Biochemist: A lone tyrosine sits among the helical leucines of this site. The target is the sugar-specific transcriptional regulator TrmB from Halobacteria, and the binder is a nanobody.

Target sequence: MSLSTTQPTATATDAARDVPATLQSPRTKLVYLYLAQGEASVDALQADLDISKITLYPILQTLAGHGLVERADGETFRCC

Starting nanobody: EVQLVESGGGLVQAGGSLRLSCVASGISSNINHMAWYRQPPGNERDWVATIIGGRINYADSVKGRFTVSRDNAKNTLYLQMNSLEPEDTATYYCWDIRNDIWGQGTLVTVSS

The two are predicted to dock like this:
């Protein structure tokens, strides 16, 4: 969370399903929105979104660091 | 370069229906991961629906009234809007999520 007076609220961005404004990467938004619809494995994310695992793992770590997703079981992730 | 053009907006009576179109064009353009948003007059842009990886989701305010579909041969995303209410009055935008490209919008006005 930014400490500045410019910090957006959750609703200020009008992002789908309240995507936080701090998620600026299109691929990060895409992964988040996909998981908001239901949990998925890394293999499913790669296949359905056409994003390589090398790119997916940092994205998932970023989302987890924001508290937006968590590892469920094995290589499966879900929204918190 | 990907471009999106919405069309199909207009004036309609409450209870009526409209179908919006969003045509994607440009090299390597596709409609695989798309969303519909709307901006009511004087208000912020609101989420309407998404289609991502074959999964379709709707905002609660439009569930059961709006349906997203696509025609891959025409590279076109559709939003079928039924049982329209005055609160649905807005400029409707499509969003190509992967490319982060927005269309210009199409105005829908629902009169009571």
């Amino acid at each position: 969370m930014s400490l500045s007076t410019t910090q957006p609220t959750a609703t200020a961005t009008d992002a789908a399903r309240d995507v936080p404004a701090t998620l600026q990467s299109p691929r990060t938004k895409l992964v988040y929105l996909y998981l908001a619809q239901g949990e998925a494995s890394v293999d499913a994310l790669q296949a359905d979104l056409d994003i390589s695992k090398i790119t997916l793992y940092p994205i998932l770590q970023t989302l987890a660091g924001h508290g937006l997703v968590e590892r469920a079981d094995g290589e499966t992730f879900r929204c918190c | 370069e990907v471009q999106l053009v919405e069309s199909g907006g207009g004036l309609v009576q409450a209870g009526g229906s409209l179908r919006l179109s969003c045509v994607a064009s440009g090299i390597s353009s596709n409609i695989n991961h798309m969303a519909w948003y709307r901006q009511p007059p004087g208000n912020e842009r609101d989420w309407v629906a998404t289609i991502i990886g074959g999964r379709i989701n709707y905002a609660d305010s439009v569930k059961g009234r709006f349906t997203v579909s696509r025609d891959n041969a025409k590279n076109t995303l559709y939003l079928q809007m039924n049982s329209l209410e005055p609160e649905d009055t807005a400029t409707y935008y499509c969003w190509d999520i992967r490319n982060d490209i927005w269309g210009q919008g199409t105005l829908v006005t629902v009169s009571s």

How do they meet?

Structural biologist: The structures and effects on binding are all predictions rather than measurements, and may be mistaken. Numbering runs sequentially along each chain, without an antibody scheme. The nanobody's H33, I52, W95 and I97 cover a hydrophobic patch formed by target L30, L33, Y34 and L49. In CDR2, R55 lies against that tyrosine, Y34, and hydrogen-bonds to the target backbone at Y34, G38 and E39. Each step is compared with the best design so far, initially this one.

Biochemist: What happens with R55→S/I56→Y, in CDR2?

Structural biologist: It is a predicted loss. Serine is too short to reproduce arginine's bonds to the target backbone, while I56 only grazes target Q37 to begin with. The variant cannot be placed reliably, so blaming the serine is an inference.

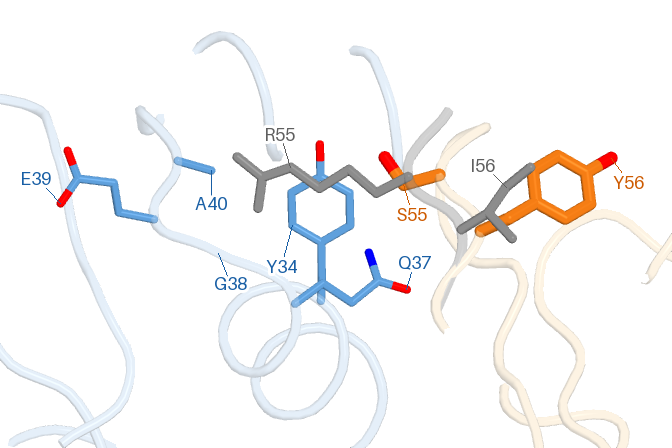
R55→S/I56→Y near target Y34, Q37, G38 and E39, with old side chains gray, new ones orange and target residues blue. These views use one predicted model apiece and draw its polar contacts as dashes; only those that persist from model to model count as bonds in the text.

Biochemist: And R55→Q/N57→W/R98→H?

Structural biologist: A large predicted loss. The original residues hydrogen-bond to the target: R55 around G38, N57 to Q37, and CDR3's R98 to the L49 backbone. No dependable pose emerges to show which replacement matters most.

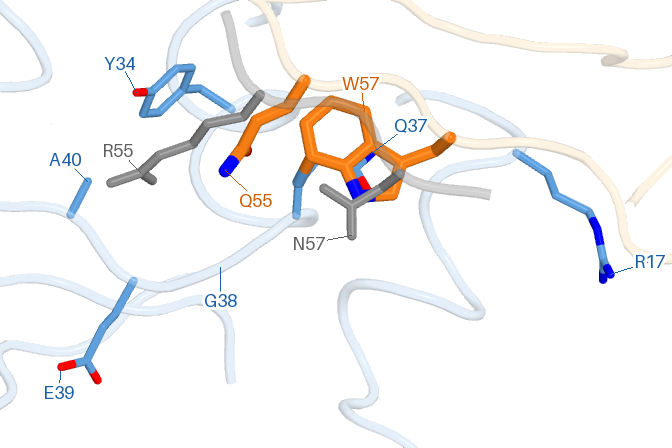
R55→Q/N57→W beside target R17, Y34, Q37 and G38.

Biochemist: What about T50→N/I52→F/R55→L, all in CDR2?

Structural biologist: That is predicted to diminish binding sharply. Leucine cannot supply arginine's side-chain hydrogen bonds, and phenylalanine may crowd the spot I52 fills against target L30, L33 and Y34. The new arrangement is uncertain.

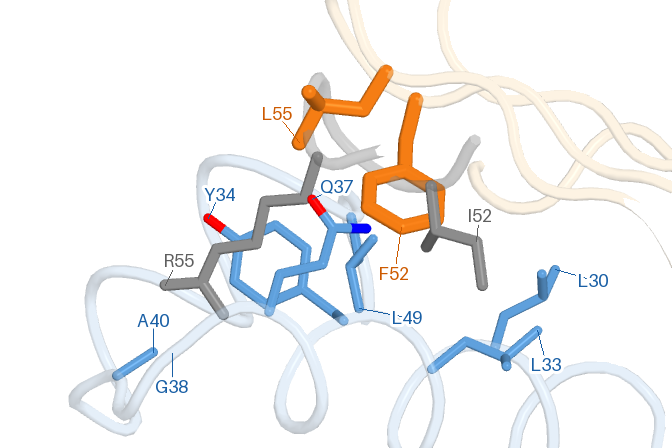
I52→F/R55→L against target L30, L33, Y34 and G38.

Biochemist: How does T50→N/G54→S fare?

Structural biologist: It brings a large predicted gain, and both changes carry forward. Where threonine only brushes target Q37, N50 hydrogen-bonds to it. Glycine 54 has no steady partner, but S54 bonds to target D48 through both backbone and side chain. The nanobody's H33 and R98 also gain bonds to the target backbone. Small polar groups seem to suit this rim of the patch, though the credit cannot be divided.

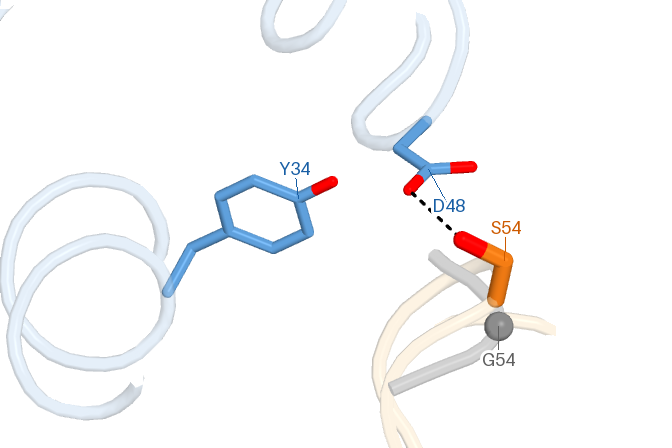
G54→S with target Y34 and D48.

Biochemist: What comes of H33→M/G53→A/I97→Y, one change in each CDR?

Structural biologist: They are predicted to boost binding, making this the best design so far. The pose shifts. M33 gives up histidine's contacts with target D48 and L49 and lies along P26, K29, L30 and L33, a surface plausibly suited to a flexible, nonpolar chain. A53 meets target Y34. Y97 keeps isoleucine's contact with target L33, reaches V19 and bonds to the R17 backbone, while its own backbone bonds to K29.

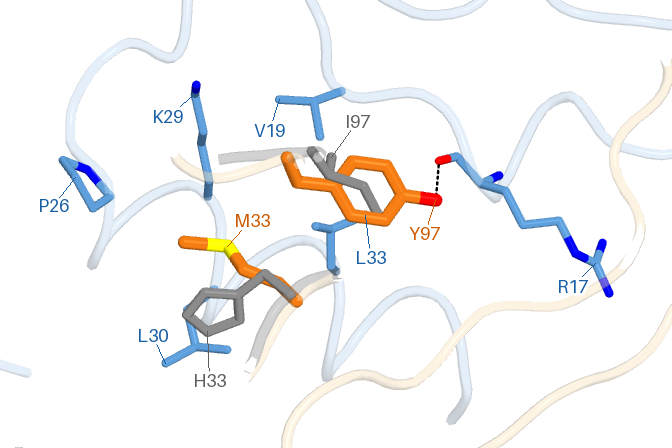
H33→M/I97→Y near target R17, V19, P26, K29 and L33, with the old binder laid onto the new pose.

Biochemist: From there, what does I31→V/N57→Q do?

Structural biologist: It is predicted to be very harmful. Position 31, in CDR1, has no steady contact either way, and Q57 rests against target Q37, which N57 by now only skims. Neither explains the result locally. However, the pose moves and M33 loses target P26 and K29, which may be the cost.

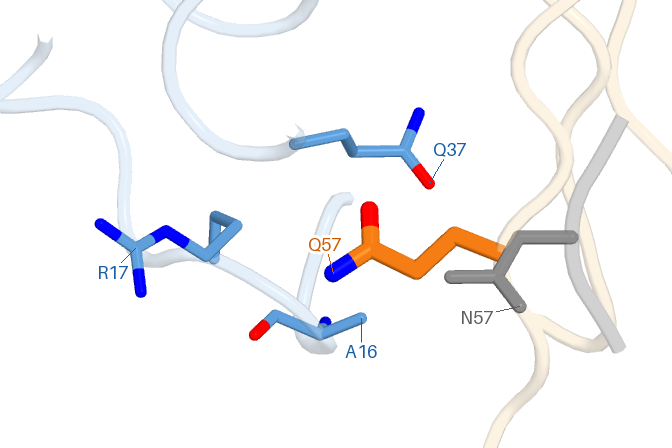
N57→Q beside target A16, R17 and Q37.

Biochemist: And S28→G/R98→A/N99→K?

Structural biologist: The set is predicted to be harmless, with no clear gain, and is not kept. Positions 28 and 99 have no lasting target contact before or after. A98 still touches target P26, although the backbone bond to K29 goes, suggesting that this arginine's long side chain is dispensable.

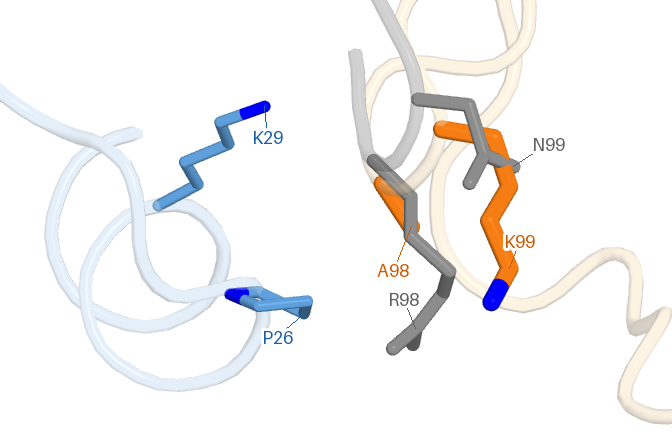
R98→A/N99→K near target P26 and K29.

Biochemist: How about R55→N/W95→L/R98→M?

Structural biologist: A steep predicted loss. The shorter N55 merely brushes target Y34 and Q37, without arginine's backbone bonds. In CDR3, L95 loses the contacts W95 now makes with target Q7 and P8, while M98 retains P26. The pose shifts, and N50 loses its bond to target Q37.

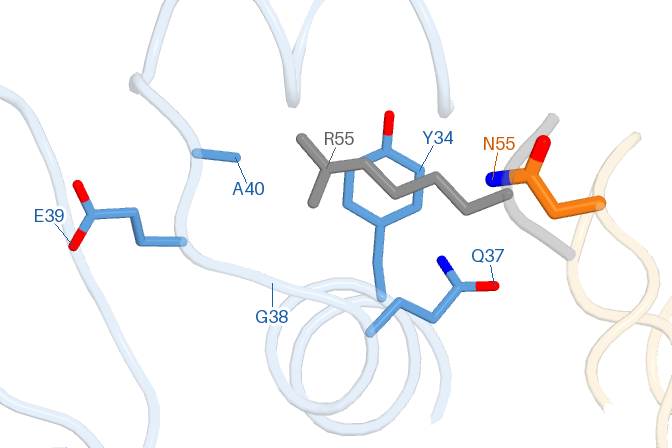
R55→N with target Y34, Q37, G38 and E39.

Biochemist: What follows from N50→Q/I52→Y/R55→V?

Structural biologist: Binding is predicted to diminish greatly. The step lengthens the amide that bonds to target Q37, puts a bulky ring where isoleucine meets L33 and Y34, and removes arginine's hydrogen-bond donors. Any could matter, and the variant has no trustworthy placement.

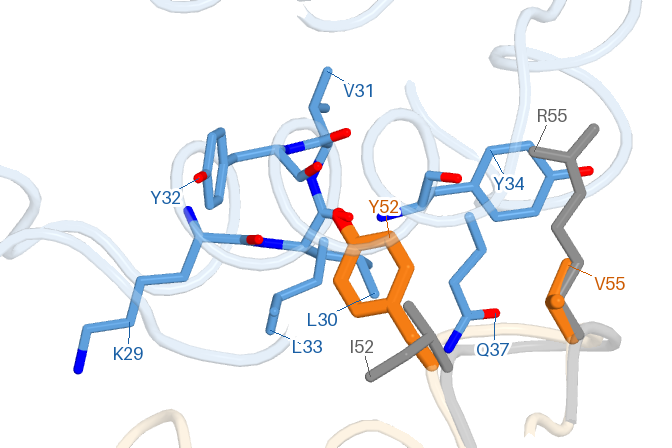
I52→Y/R55→V near target L30, L33, Y34 and Q37, with the variant laid onto the earlier pose.

Biochemist: And S54→F/N57→W/W95→T?

Structural biologist: These are predicted to be strongly harmful. F54 cannot keep serine's bond to target D48, and T95 loses Q7 and P8. In the shifted pose, W57 leans on target Y34 and Q37, and R55 forms a salt bridge with D48. But I52 leaves target Q37 and A53 leaves Y34, so the new ring may displace useful neighbors.

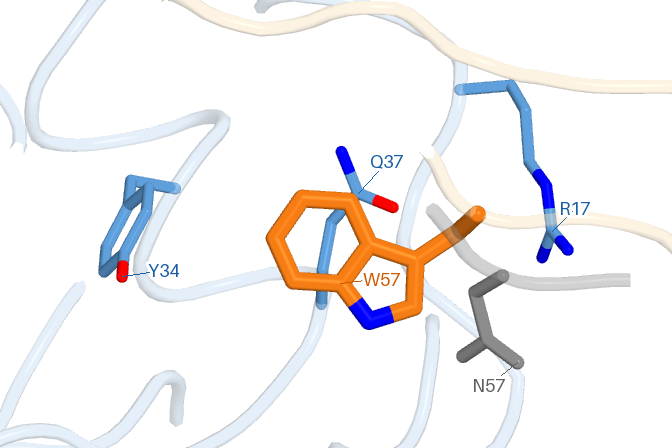
N57→W beside target R17, Y34 and Q37.

Biochemist: What does N50→S/N57→W/W95→L give?

Structural biologist: A large predicted loss, with no settled pose. Serine may fall short of target Q37, tryptophan may crowd that same residue, and leucine offers target Q7 and P8 less surface than W95 does.

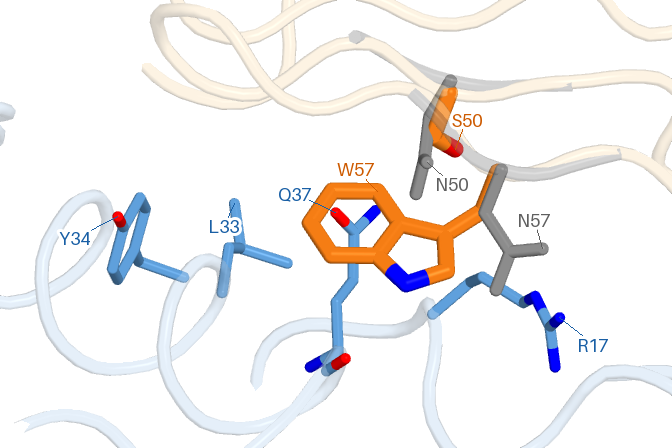
N50→S/N57→W near target R17, Y34 and Q37, with the variant laid onto the earlier pose.

Biochemist: How does I52→F/W95→F/D100→E turn out?

Structural biologist: It is predicted to diminish binding substantially. In CDR3, E100 preserves aspartate's salt bridge with target K29, but F95 finds no steady partner. F52 keeps target Y34 while trading L33 and Q37 for L49, and M33 comes away from target P26 and K29. Retaining chemical class apparently does not guarantee the same fit.

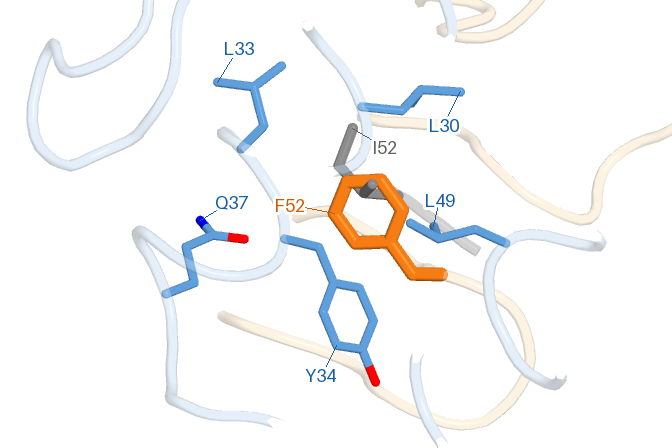
I52→F among target L30, L33, Y34, Q37 and L49.

Biochemist: And R55→L/W95→I?

Structural biologist: The predicted loss is large. L55 still touches target Y34 but makes none of the backbone bonds, hinting that hydrophobic contact alone is insufficient there. I95 also loses target Q7 and P8, and S54 loses its bond to target D48 as the pose moves.

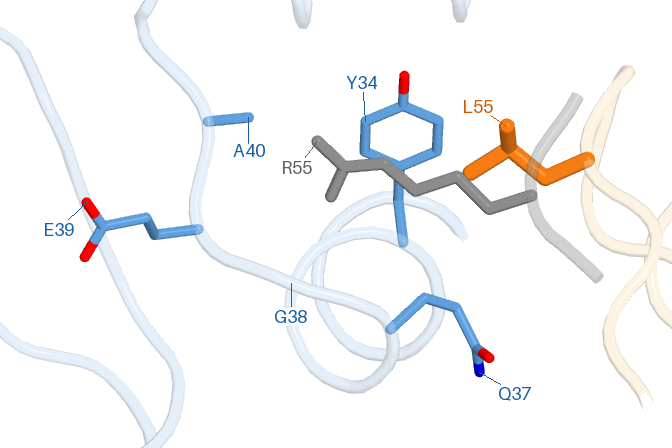
R55→L beside target Y34, Q37, G38 and E39.

Biochemist: What about A53→L/R55→Q/Y97→F?

Structural biologist: Together they are predicted to be very harmful. Leucine adds bulk against target Y34, glutamine lacks arginine's reach and charge, and phenylalanine lacks the hydroxyl for bonding to the target's R17 backbone. These remain suspects, since the variant's position is unresolved.

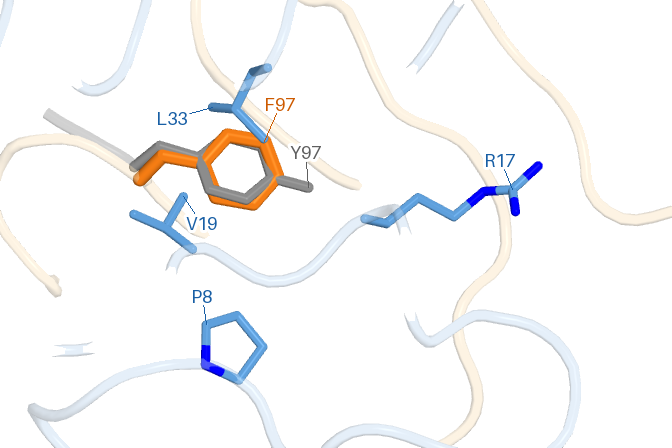
Y97→F near target P8, R17, V19 and L33, with the variant laid onto the earlier pose.

Biochemist: Where does N50→G/I52→M/N57→F lead?

Structural biologist: To a heavy predicted loss. All three original residues adjoin target Q37. Glycine removes the amide that bonds to it, and the other changes reshape the surrounding surface, but there is no reliable model of the new contacts.

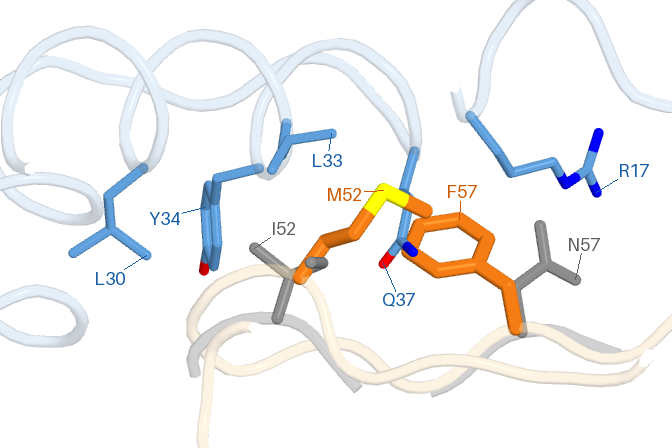
I52→M/N57→F near target R17, L33, Y34 and Q37, with the variant laid onto the earlier pose.

Biochemist: And N32→T/N50→L/Y97→H?

Structural biologist: That is predicted to diminish binding severely, leaving the pose undetermined. N32, in CDR1, touches target L30 beforehand. Leucine cannot replace N50's hydrogen bond to target Q37, and histidine probably cannot span target R17, V19 and L33 as tyrosine does.

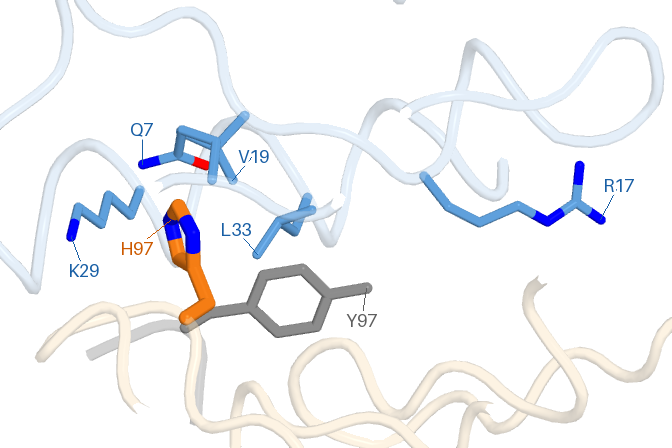
Y97→H near target R17, V19, K29 and L33, with the variant laid onto the earlier pose.

Biochemist: What is the effect of N32→V/M33→D/D100→H?

Structural biologist: A major predicted loss. Besides altering N32 next to target L30, it puts a charge where methionine meets target proline and leucines, and removes the acid paired with target K29. Both look unfavorable, though no credible pose confirms it.

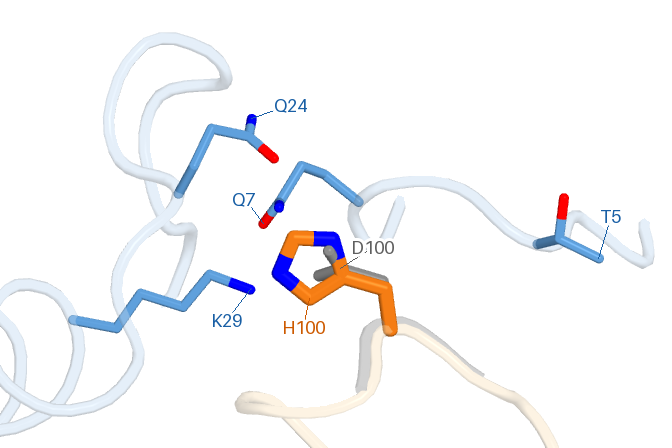
D100→H near target T5, Q7, Q24 and K29, with the variant laid onto the earlier pose.

Biochemist: How about I52→L/A53→S/R55→G?

Structural biologist: The combination is predicted to be highly harmful. Each original residue contacts target Y34. Leucine branches differently, serine adds polarity, and glycine removes the side chain that grips the target backbone. With placement uncertain, their effects cannot be separated.

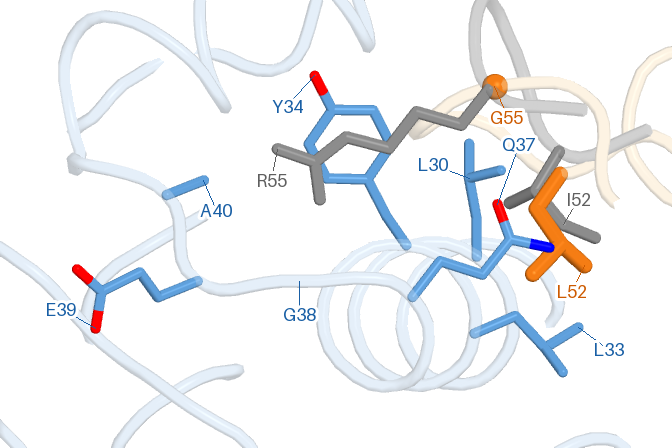
I52→L/R55→G near target L33, Y34, G38 and E39, with the variant laid onto the earlier pose.

Biochemist: And I31→V/N57→Q/R98→A?

Structural biologist: This is predicted to be helpful, and all three are kept. V31 has no steady target contact, Q57 rests more fully on target Q37, and A98 loses target P26 but keeps its backbone bond to K29. M33 lets go of target L33 while retaining P26 and K29.

Only R98→A separates this from the very harmful I31→V/N57→Q step, so it makes the difference in this setting. Yet it brings no predicted gain alongside S28→G/N99→K. Perhaps the smaller residue lets the nanobody accommodate the other changes without shifting, but the contacts do not establish that.

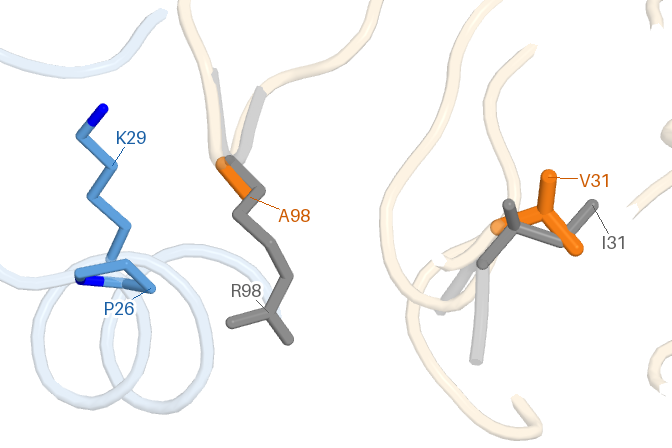
I31→V/R98→A with target P26 and K29.

Biochemist: Which design comes out best overall?

Structural biologist: That one, with a large predicted gain over the start and a confidently modelled interface. It carries I31→V/H33→M/T50→N/G53→A/G54→S/N57→Q/I97→Y/R98→A.

Final sequence: EVQLVESGGGLVQAGGSLRLSCVASGISSNVNMMAWYRQPPGNERDWVANIIASRIQYADSVKGRFTVSRDNAKNTLYLQMNSLEPEDTATYYCWDYANDIWGQGTLVTVSS

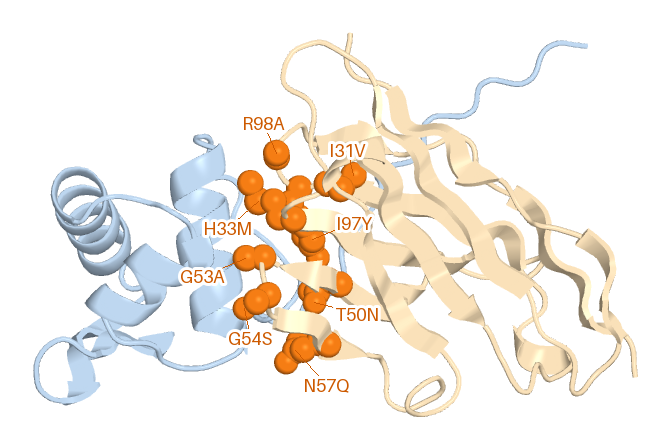
The whole final complex, with the target pale blue, the binder pale orange and side chains that differ from the start as orange spheres.

Biochemist: So what does this target want from a binder?

Structural biologist: The predictions favor a CDR2 fitted around target Y34 and Q37: arginine at 55 to bond to the backbone, isoleucine at 52 and a small alanine at 53 for close packing, and asparagine at 50 to bond to target Q37 and the A16 backbone. Serine at 54 accompanies a large predicted gain, though its bond to target D48 is not among the final model's main contacts. Glutamine at 57 is favored only in company with alanine at 98.

Elsewhere, they favor methionine at 33 against target P26, K29 and L30, tyrosine at 97 to combine hydrophobic contact with a bond to the target's R17 backbone, and an acid at 100 facing target K29.

They disfavor replacing R55, putting aromatic rings at 52 or 57, adding an acid at 33, or removing the hydrogen-bonding groups at 50 and 97. Every step replacing W95 is also a predicted loss, although it is not a main final contact. Because these changes come in groups, each single-position preference remains an inference.